Mutations in a minibinder against a putative restriction endonuclease domain

The target is a putative restriction endonuclease domain-containing protein from Actinoplanes.

Target sequence: MTFNHVVFDHVPPWTEDEYLALDETTSLVELVRGALWVSPSPNDGFHQEVLGQLVGVLRTAAANTEFEAVGRVNARLAPDTITNPDFVVATKAGRGTLVVDAANIRLIGEITTPDSALIDRSFKPHLYAAAGIEWFLLVELDYATYSAALRLHRLATDHYVKHAAAKPGQSLKLDDPFSCEIDAAALVRT

Starting binder sequence: MKIIFSSLEQFKEFINDLHKLEKKYKEEIDEKIISIVEAMYEKAKEKEFKRLEFDLDKNEIKEIKN

The predicted pose of the binder on its target:
Amino acid sequence: MTFNHVVFDHVPPWTEDEYLALDETTSLVELVRGALWVSPSPNDGFHQEVLGQLVGVLRTAAANTEFEAVGRVNARLAPDTITNPDFVVATKAGRGTLVVDAANIRLIGEITTPDSALIDRSFKPHLYAAAGIEWFLLVELDYATYSAALRLHRLATDHYVKHAAAKPGQSLKLDDPFSCEIDAAALVRT
Amino acid sequence: MKIIFSSLEQFKEFINDLHKLEKKYKEEIDEKIISIVEAMYEKAKEKEFKRLEFDLDKNEIKEIKN
């Protein structure tokens, strides 16, 4: 399930610009109701720094619990639907796990950019809610100020409702599945 | 962003999901976008595409021939 046609048809030599544009380094491939969804992979330093800091905070708070906080992983929402969320808090997500079943995911998270807002804000949470995932955490990056805002949502029957938020410079408190305070400023501190 | 549909049925199911989202999250979904996607579906149906790529950034479709 790779989108590598550009590589096979390319005529050498590769320039740096051509290499940095390769779809296997810039593309994310997901399976949604049997269709392949191909999007830009967020590989810029700001996105990666926020992801690493957030997973670190969650992992520390999850210590001595049954939960693991992991970065991008395959999430099986249905037999024909496998997404690649930016991070999850789940059971049975230990070393060697290739796919995490939605039933084991307690919190699922996306770090959004302006270019991905519709899919990350609306369509993906729709899929997560249908899979019964209790918590959805949206992290919104502002590249003009290099800041982050946090929006935590809780499942209410078949959709998410707002539960808590943190503007840049504020903290968001998570109480379930474990106690965790997420300082939005700390996620973007150099 | 691109979606690769293996059939027009998959494309139609995607449109059905967009309509469900519009009804549930009216403020979050631009009805204009749904109209554009429907126009692309009708174009694909008229041309009898079996497999297709939909480029959501360009609002373009093309048939995938293997």
């Amino acid at each position: 399930m790779t989108f590598n046609h550009v590589v096979f048809d390319h005529v050498p030599p590769w320039t740096e610009d051509e290499y940095l544009a390769l779809d296997e380094t810039t593309s994310l491939v997901e399976l949604v109701r049997g269709a392949l969804w191909v999007s830009p992979s967020p590989n810029d330093g700001f996105h990666q720094e926020v992801l690493g800091q957030l997973v670190g905070v969650l992992r520390t708070a999850a210590a001595n619990t049954e939960f693991e906080a992991v970065g991008r992983v395959n999430a099986r929402l249905a037999p024909d639907t496998i997404t690649n969320p930016d991070f999850v808090v789940a059971t049975k997500a230990g070393r060697g796990t290739l796919v995490v079943d939605a039933a084991n995911i307690r919190l699922i998270g996306e770090i959004t950019t302006p270019d991905s807002a519709l899919i990350d804000r609306s369509f993906k949470p729709h899929l997560y809610a249908a899979a019964g995932i209790e918590w959805f955490l949206l992290v919104e990056l502002d590249y003009a100020t290099y800041s982050a805002a946090l929006r935590l949502h809780r499942l209410a029957t078949d959709h998410y409702v707002k539960h808590a938020a943190a503007k840049p410079g504020q903290s968001l408190k998570l109480d379930d599945p474990f106690s965790c305070e997420i300082d939005a400023a700390a996620l973007v501190r150099t | 962003m691109k979606i690769i549909f293996s059939s027009l049925e998959q494309f139609k199911e995607f449109i059905n999901d967009l309509h469900k989202l519009e009804k549930k999250y009216k403020e979050e979904i631009d009805e204009k976008i749904i109209s554009i996607v429907e126009a692309m579906y009708e174009k694909a149906k008229e041309k009898e595409f079996k497999r297709l790529e939909f480029d959501l950034d360009k609002n373009e479709i093309k048939e995938i021939k293997n």

All structures and effects described here are computed by a structural model and, however plausible, have not been checked by measurement.

1. Mutating binder Leu21 to Ala, in the first helix, is predicted to be helpful. Leucine lies against target Ser122, Phe123 and His126, whereas alanine no longer reaches Phe123. In exchange, binder Asp17 forms a hydrogen bond to target His126, and binder Lys20 also meets that ring. The smaller side chain probably leaves room for its neighbours to approach the histidine. This design becomes the template, the best so far and the basis for further mutation.

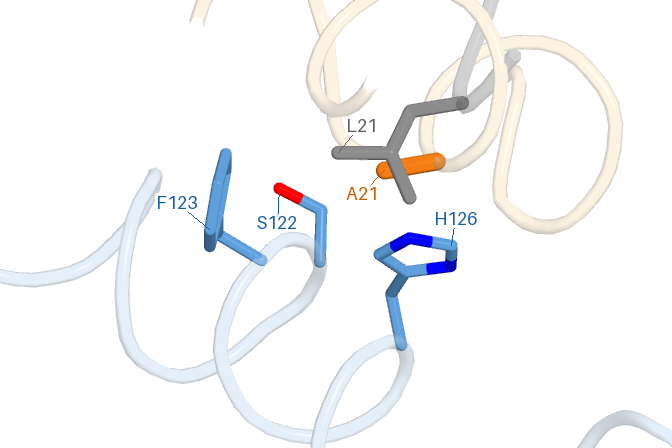
Binder Leu21 to Ala, with the old side chain in gray, the new one in orange, and target Ser122, Phe123 and His126 in blue. Throughout, dashed lines are the polar contacts of just the one model drawn; only those that persist from model to model count as bonds in the text.

2. With binder Ile4 changed to Phe and Ala21 to Gln, computed binding goes down sharply. Phe4, on the first strand, keeps the backbone hydrogen bond to target Leu36 and adds contact with target Val7 and Val38. Gln21 trades target Ser122 for Phe123, while binder Asp17 loses its bond to target His126. Renewed bulk at position 21 may be responsible, although the mutations are not tested separately. The template stands.

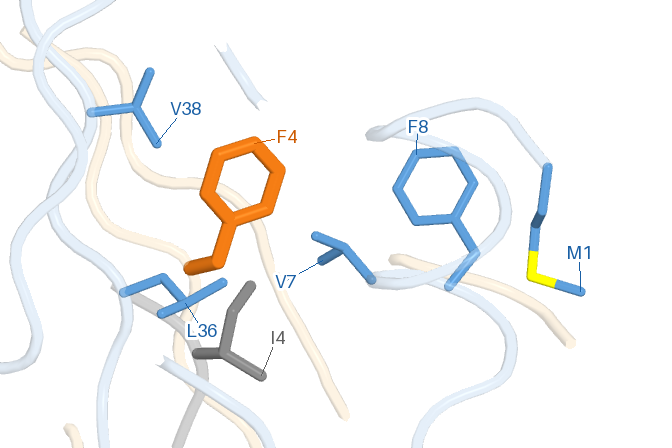
Binder Ile4 to Phe, beside target Val7, Phe8, Leu36 and Val38.

3. The combination of Phe14 to Leu and Leu18 to Phe, both in the binder's first helix, scores below the template and is dropped. Position 14 still touches target Trp37 and Phe123, and position 18 still touches Phe123, so the contacts do not explain the decline. Moving the aromatic ring one helical turn may simply give a poorer fit against the target's rings.

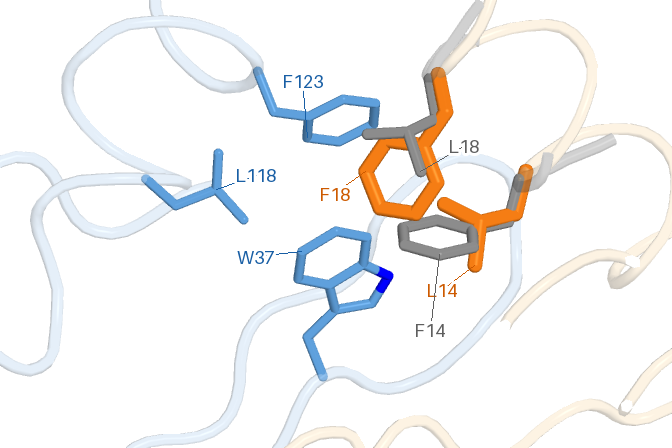
Binder Phe14 to Leu and Leu18 to Phe, with target Trp37, Leu118 and Phe123.

4. Changing binder Asp17 to Met and Leu18 to Met is predicted to be deleterious. Met18 retains the contact with target Phe123, and Met17 rests against target Trp37, His126 and Leu127. Methionine has no carboxylate, however, so the salt bridge to target Arg33 and the hydrogen bond to His126 disappear. Nonpolar contact seems a poor substitute for these interactions, though Met18 may share the blame. Neither mutation is kept.

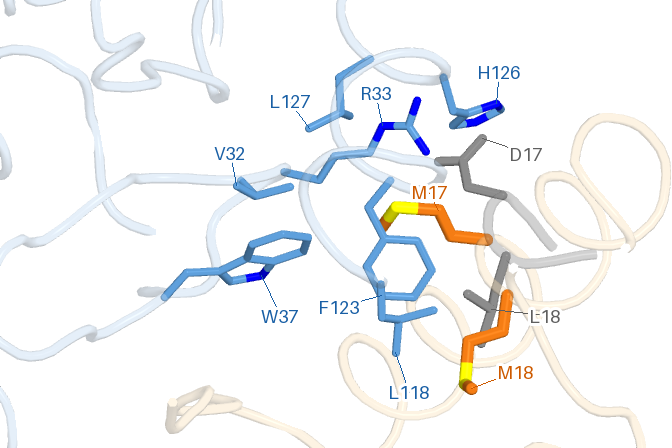
Binder Asp17 to Met and Leu18 to Met, among target Arg33, Trp37, Phe123, His126 and Leu127.

5. This step takes binder Ile29 to Thr and Ile34 to Val, and it scores far below the template, which is retained. Ile29, in the loop after the first helix, touches target Leu118 and Ser122, but threonine makes no lasting contact. Position 34, in the second helix, has none in either form. Further off, binder Phe5 leaves target Ala35, and the hydrogen bonds from binder Gln10 to target Gly34 and from binder Asp17 to target His126 break. Such scattered losses suggest that the whole binder shifts.

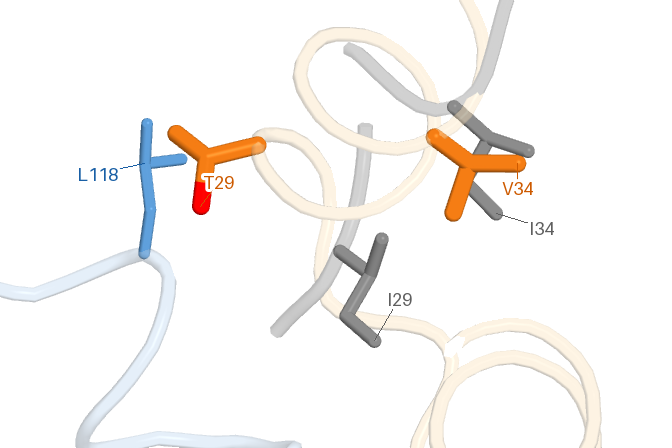
Binder Ile29 to Thr and Ile34 to Val, with target Leu118 and the old binder superimposed on the new pose.

6. On its own, binder Phe14 to Met is predicted to be harmful. Methionine reaches the same target residues, Trp37 and Phe123, while binder Tyr25 loses touch with target Pro125. Together with step 3, this suggests that a flat, rigid ring suits the aromatic patch better than an aliphatic chain does. Phe14 stays.

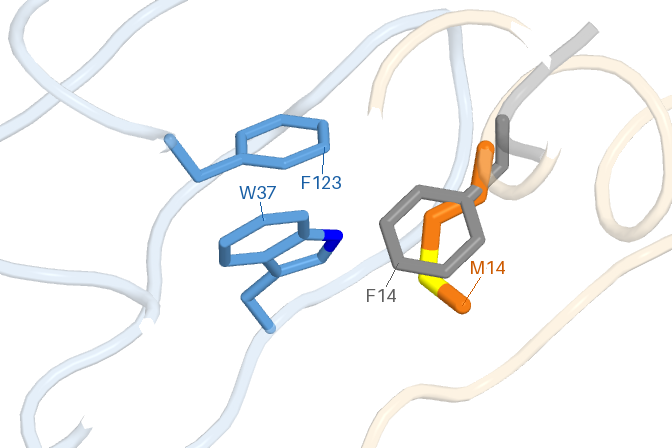
Binder Phe14 to Met, next to target Trp37 and Phe123.

7. Binder Ile29 to Val is predicted to be neutral. Valine, shorter by one carbon, keeps target Leu118 but gives up Ser122, and binder Leu18 now also meets Leu118. The contact between position 29 and the serine therefore appears dispensable. With no clear gain, the template is unchanged.

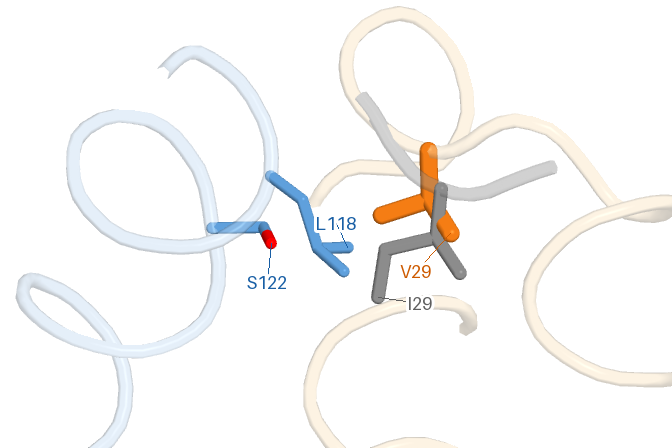
Binder Ile29 to Val, near target Leu118 and Ser122.

8. When binder Ala21 goes to Arg and Lys24 to Glu, computed binding falls steeply. Lys24, in the first helix, forms a salt bridge with target Asp158 and a hydrogen bond to its backbone, whereas glutamate puts a like charge beside it. Arg21 bonds to target His126, but binder Asp17 loses its hold on that residue. Charge repulsion and crowding at the histidine are both plausible causes, and neither mutation is carried forward.

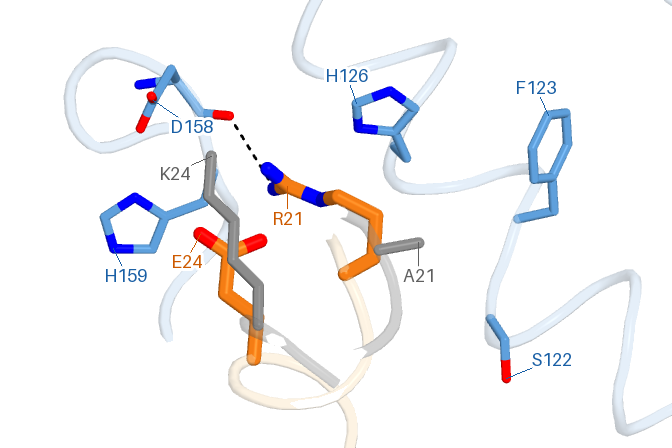
Binder Ala21 to Arg and Lys24 to Glu, with target Ser122, Phe123, His126, Asp158 and His159.

9. At the binder's amino terminus, Met1 to Leu is predicted to be harmless, scoring about level with the template. Either side chain lies against target Trp37 and Ile119, and binder Leu56 gains contact with Ile119. These similarly sized hydrophobic residues seem interchangeable here, and the template keeps methionine.

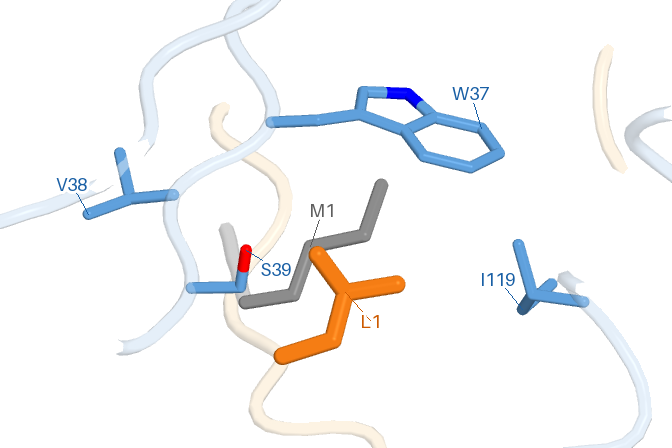
Binder Met1 to Leu, alongside target Trp37, Val38, Ser39 and Ile119.

10. Pairing binder Gln10 to Leu with Tyr25 to Phe lowers computed binding. Leu10, in the first helix, still touches target Gly34 but lacks the amide that bonded to its backbone. In the loop, Phe25 stays near target His126 and Tyr160 but lacks the hydroxyl suited to bonding with the Tyr160 backbone. Binder Asp17 also loses its bond to target His126. Any of these polar losses could contribute, and the pair is discarded.

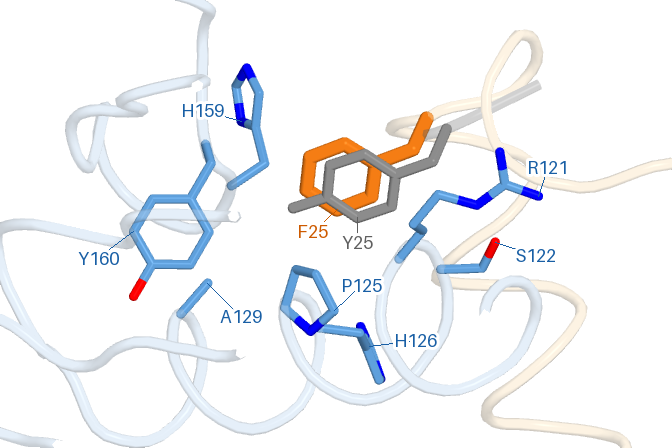
Binder Tyr25 to Phe, among target Ser122, Pro125, His126, His159 and Tyr160.

11. Binder Ile3 to Glu together with Ile29 to Phe is predicted to be strongly deleterious. Both positions keep their target partners, Trp37 for the former and Leu118 and Ser122 for the latter. Elsewhere, binder Asp17 parts from target His126, and the salt bridge between binder Lys24 and target Asp158 opens. A charge against tryptophan may be costly, or the larger ring in the loop may displace the first helix. The template remains as it was.

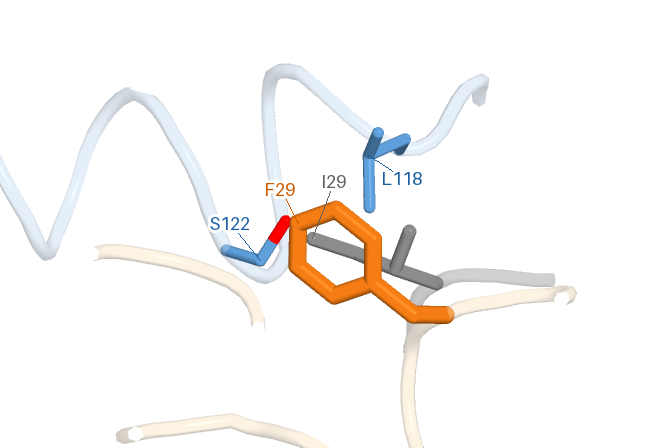
Binder Ile29 to Phe, beside target Leu118 and Ser122.

12. A design carrying binder Ile3 to Trp and Glu28 to Tyr scores far below the template and is set aside. Trp3 still meets target Trp37. In the loop, Tyr28 touches target Arg121 and Ser122 but cannot reproduce the glutamate's salt bridge with target Arg151, and binder Asp17 again leaves target His126. The lost charge pair offers one explanation, and excess bulk on the strand another.

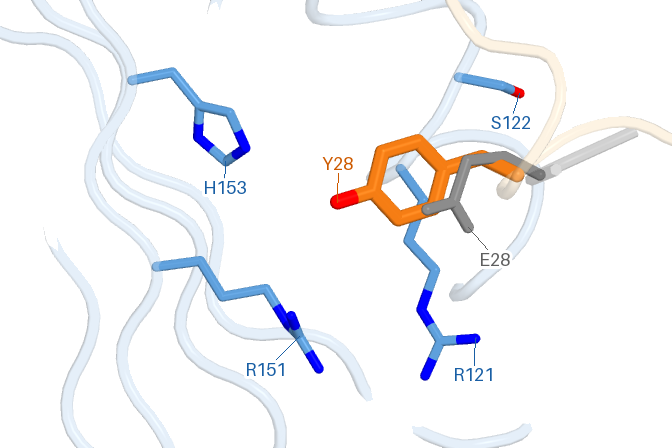
Binder Glu28 to Tyr, with target Arg121, Ser122, Arg151 and His153.

13. Mutating binder Asp17 to Glu and Ile29 to Ser is predicted to be beneficial. Glu17 preserves the salt bridge to target Arg33 and the hydrogen bond to target His126, while Ser29 has no stable target contact. Binder Phe14 now reaches target Ile119, Ala21 meets target Phe123, and Glu22 bonds to target Ser122, although binder Lys24 loses its salt bridge. The longer acid may let the helix settle differently while holding its partners, but the gain cannot be assigned to either mutation alone. Both enter the template.

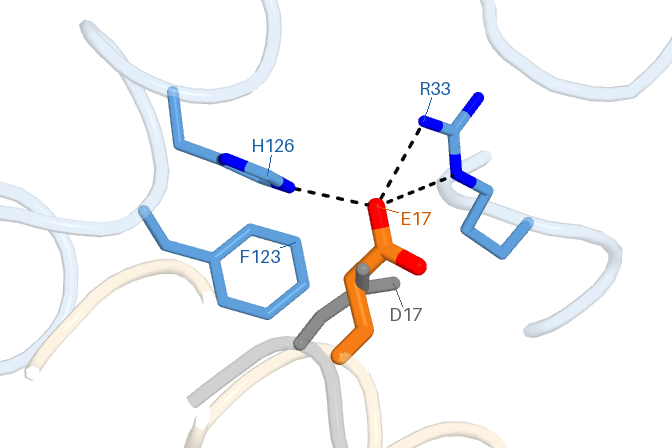
Binder Asp17 to Glu, near target Arg33, Phe123 and His126.

14. Returning binder Glu17 to Asp while changing Ala21 to Tyr sends computed binding far down. Aspartate keeps the salt bridge with target Arg33 but no longer reaches His126. Tyr21 touches target Phe123 and His126, yet target Ser122 loses its contacts with binder positions 21, 22 and 25. Since aspartate could bond to the histidine when position 21 was alanine, the bulky tyrosine is the likelier cause. The template keeps Glu17 and Ala21.

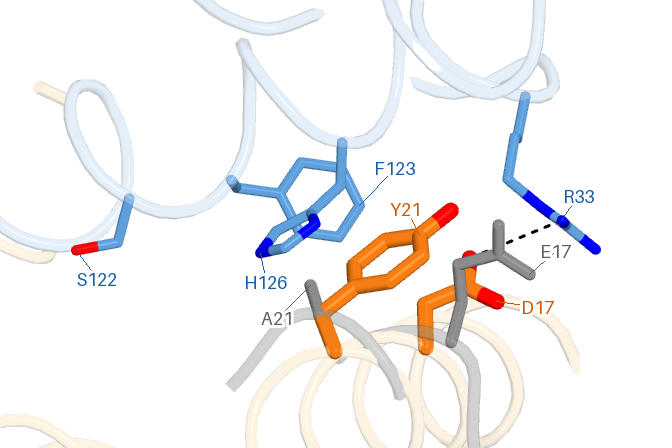
Binder Glu17 to Asp and Ala21 to Tyr, with target Arg33, Ser122, Phe123 and His126.

15. Binder Tyr25 to Asn is predicted to be harmful. Tyrosine spreads across target Ser122, Pro125, His126, His159 and Tyr160 and bonds to the Tyr160 backbone, whereas asparagine only grazes Ser122. Binder Lys24 regains its salt bridge with target Asp158, but this apparently cannot make up for the missing ring. The mutation is not adopted.

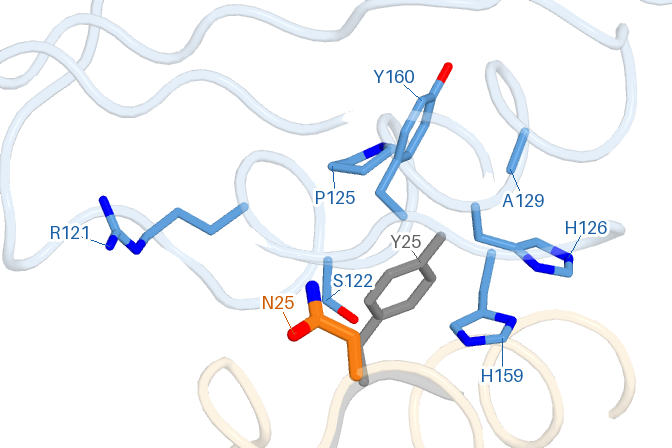
Binder Tyr25 to Asn, among target Ser122, Pro125, His126, His159 and Tyr160.

The best design overall is that of step 13, which carries Leu21 to Ala, Asp17 to Glu and Ile29 to Ser. Its computed binding is far above that of the starting design, and its interface is modelled with confidence.

Final binder sequence: MKIIFSSLEQFKEFINELHKAEKKYKEESDEKIISIVEAMYEKAKEKEFKRLEFDLDKNEIKEIKN

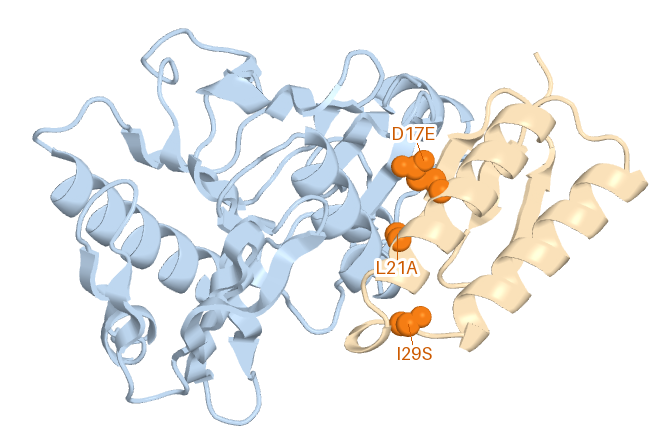
The final complex, with the target in pale blue, the binder in pale orange and the side chains that differ from the start as orange spheres.

The predictions favor a binder that pairs its backbone at positions 2 and 4 with target Val38 and Leu36, and lays a helix across target Phe123 and His126. On that helix, they prefer phenylalanine at position 14, against target Trp37 and Phe123, and an acid at position 17 that links target Arg33 and His126. Every step that loses this bond to the histidine scores below its template. Position 21 is best kept small, as the bond is absent with leucine, glutamine, arginine or tyrosine there. In the following loop, tyrosine at position 25 supplies broad contact and a hydrogen bond to the target backbone.

Evidence from paired mutations, which is less direct, supports keeping binder Ile3, Gln10, Leu18 and Glu28, the last opposite target Arg151. Binder position 1 accepts methionine or leucine, and position 29 need not touch the target at all. The predictions disfavor bulk at position 21, loss of the acid at 17, removal of the rings at 14 and 25 and, more tentatively, a negative charge facing target Asp158.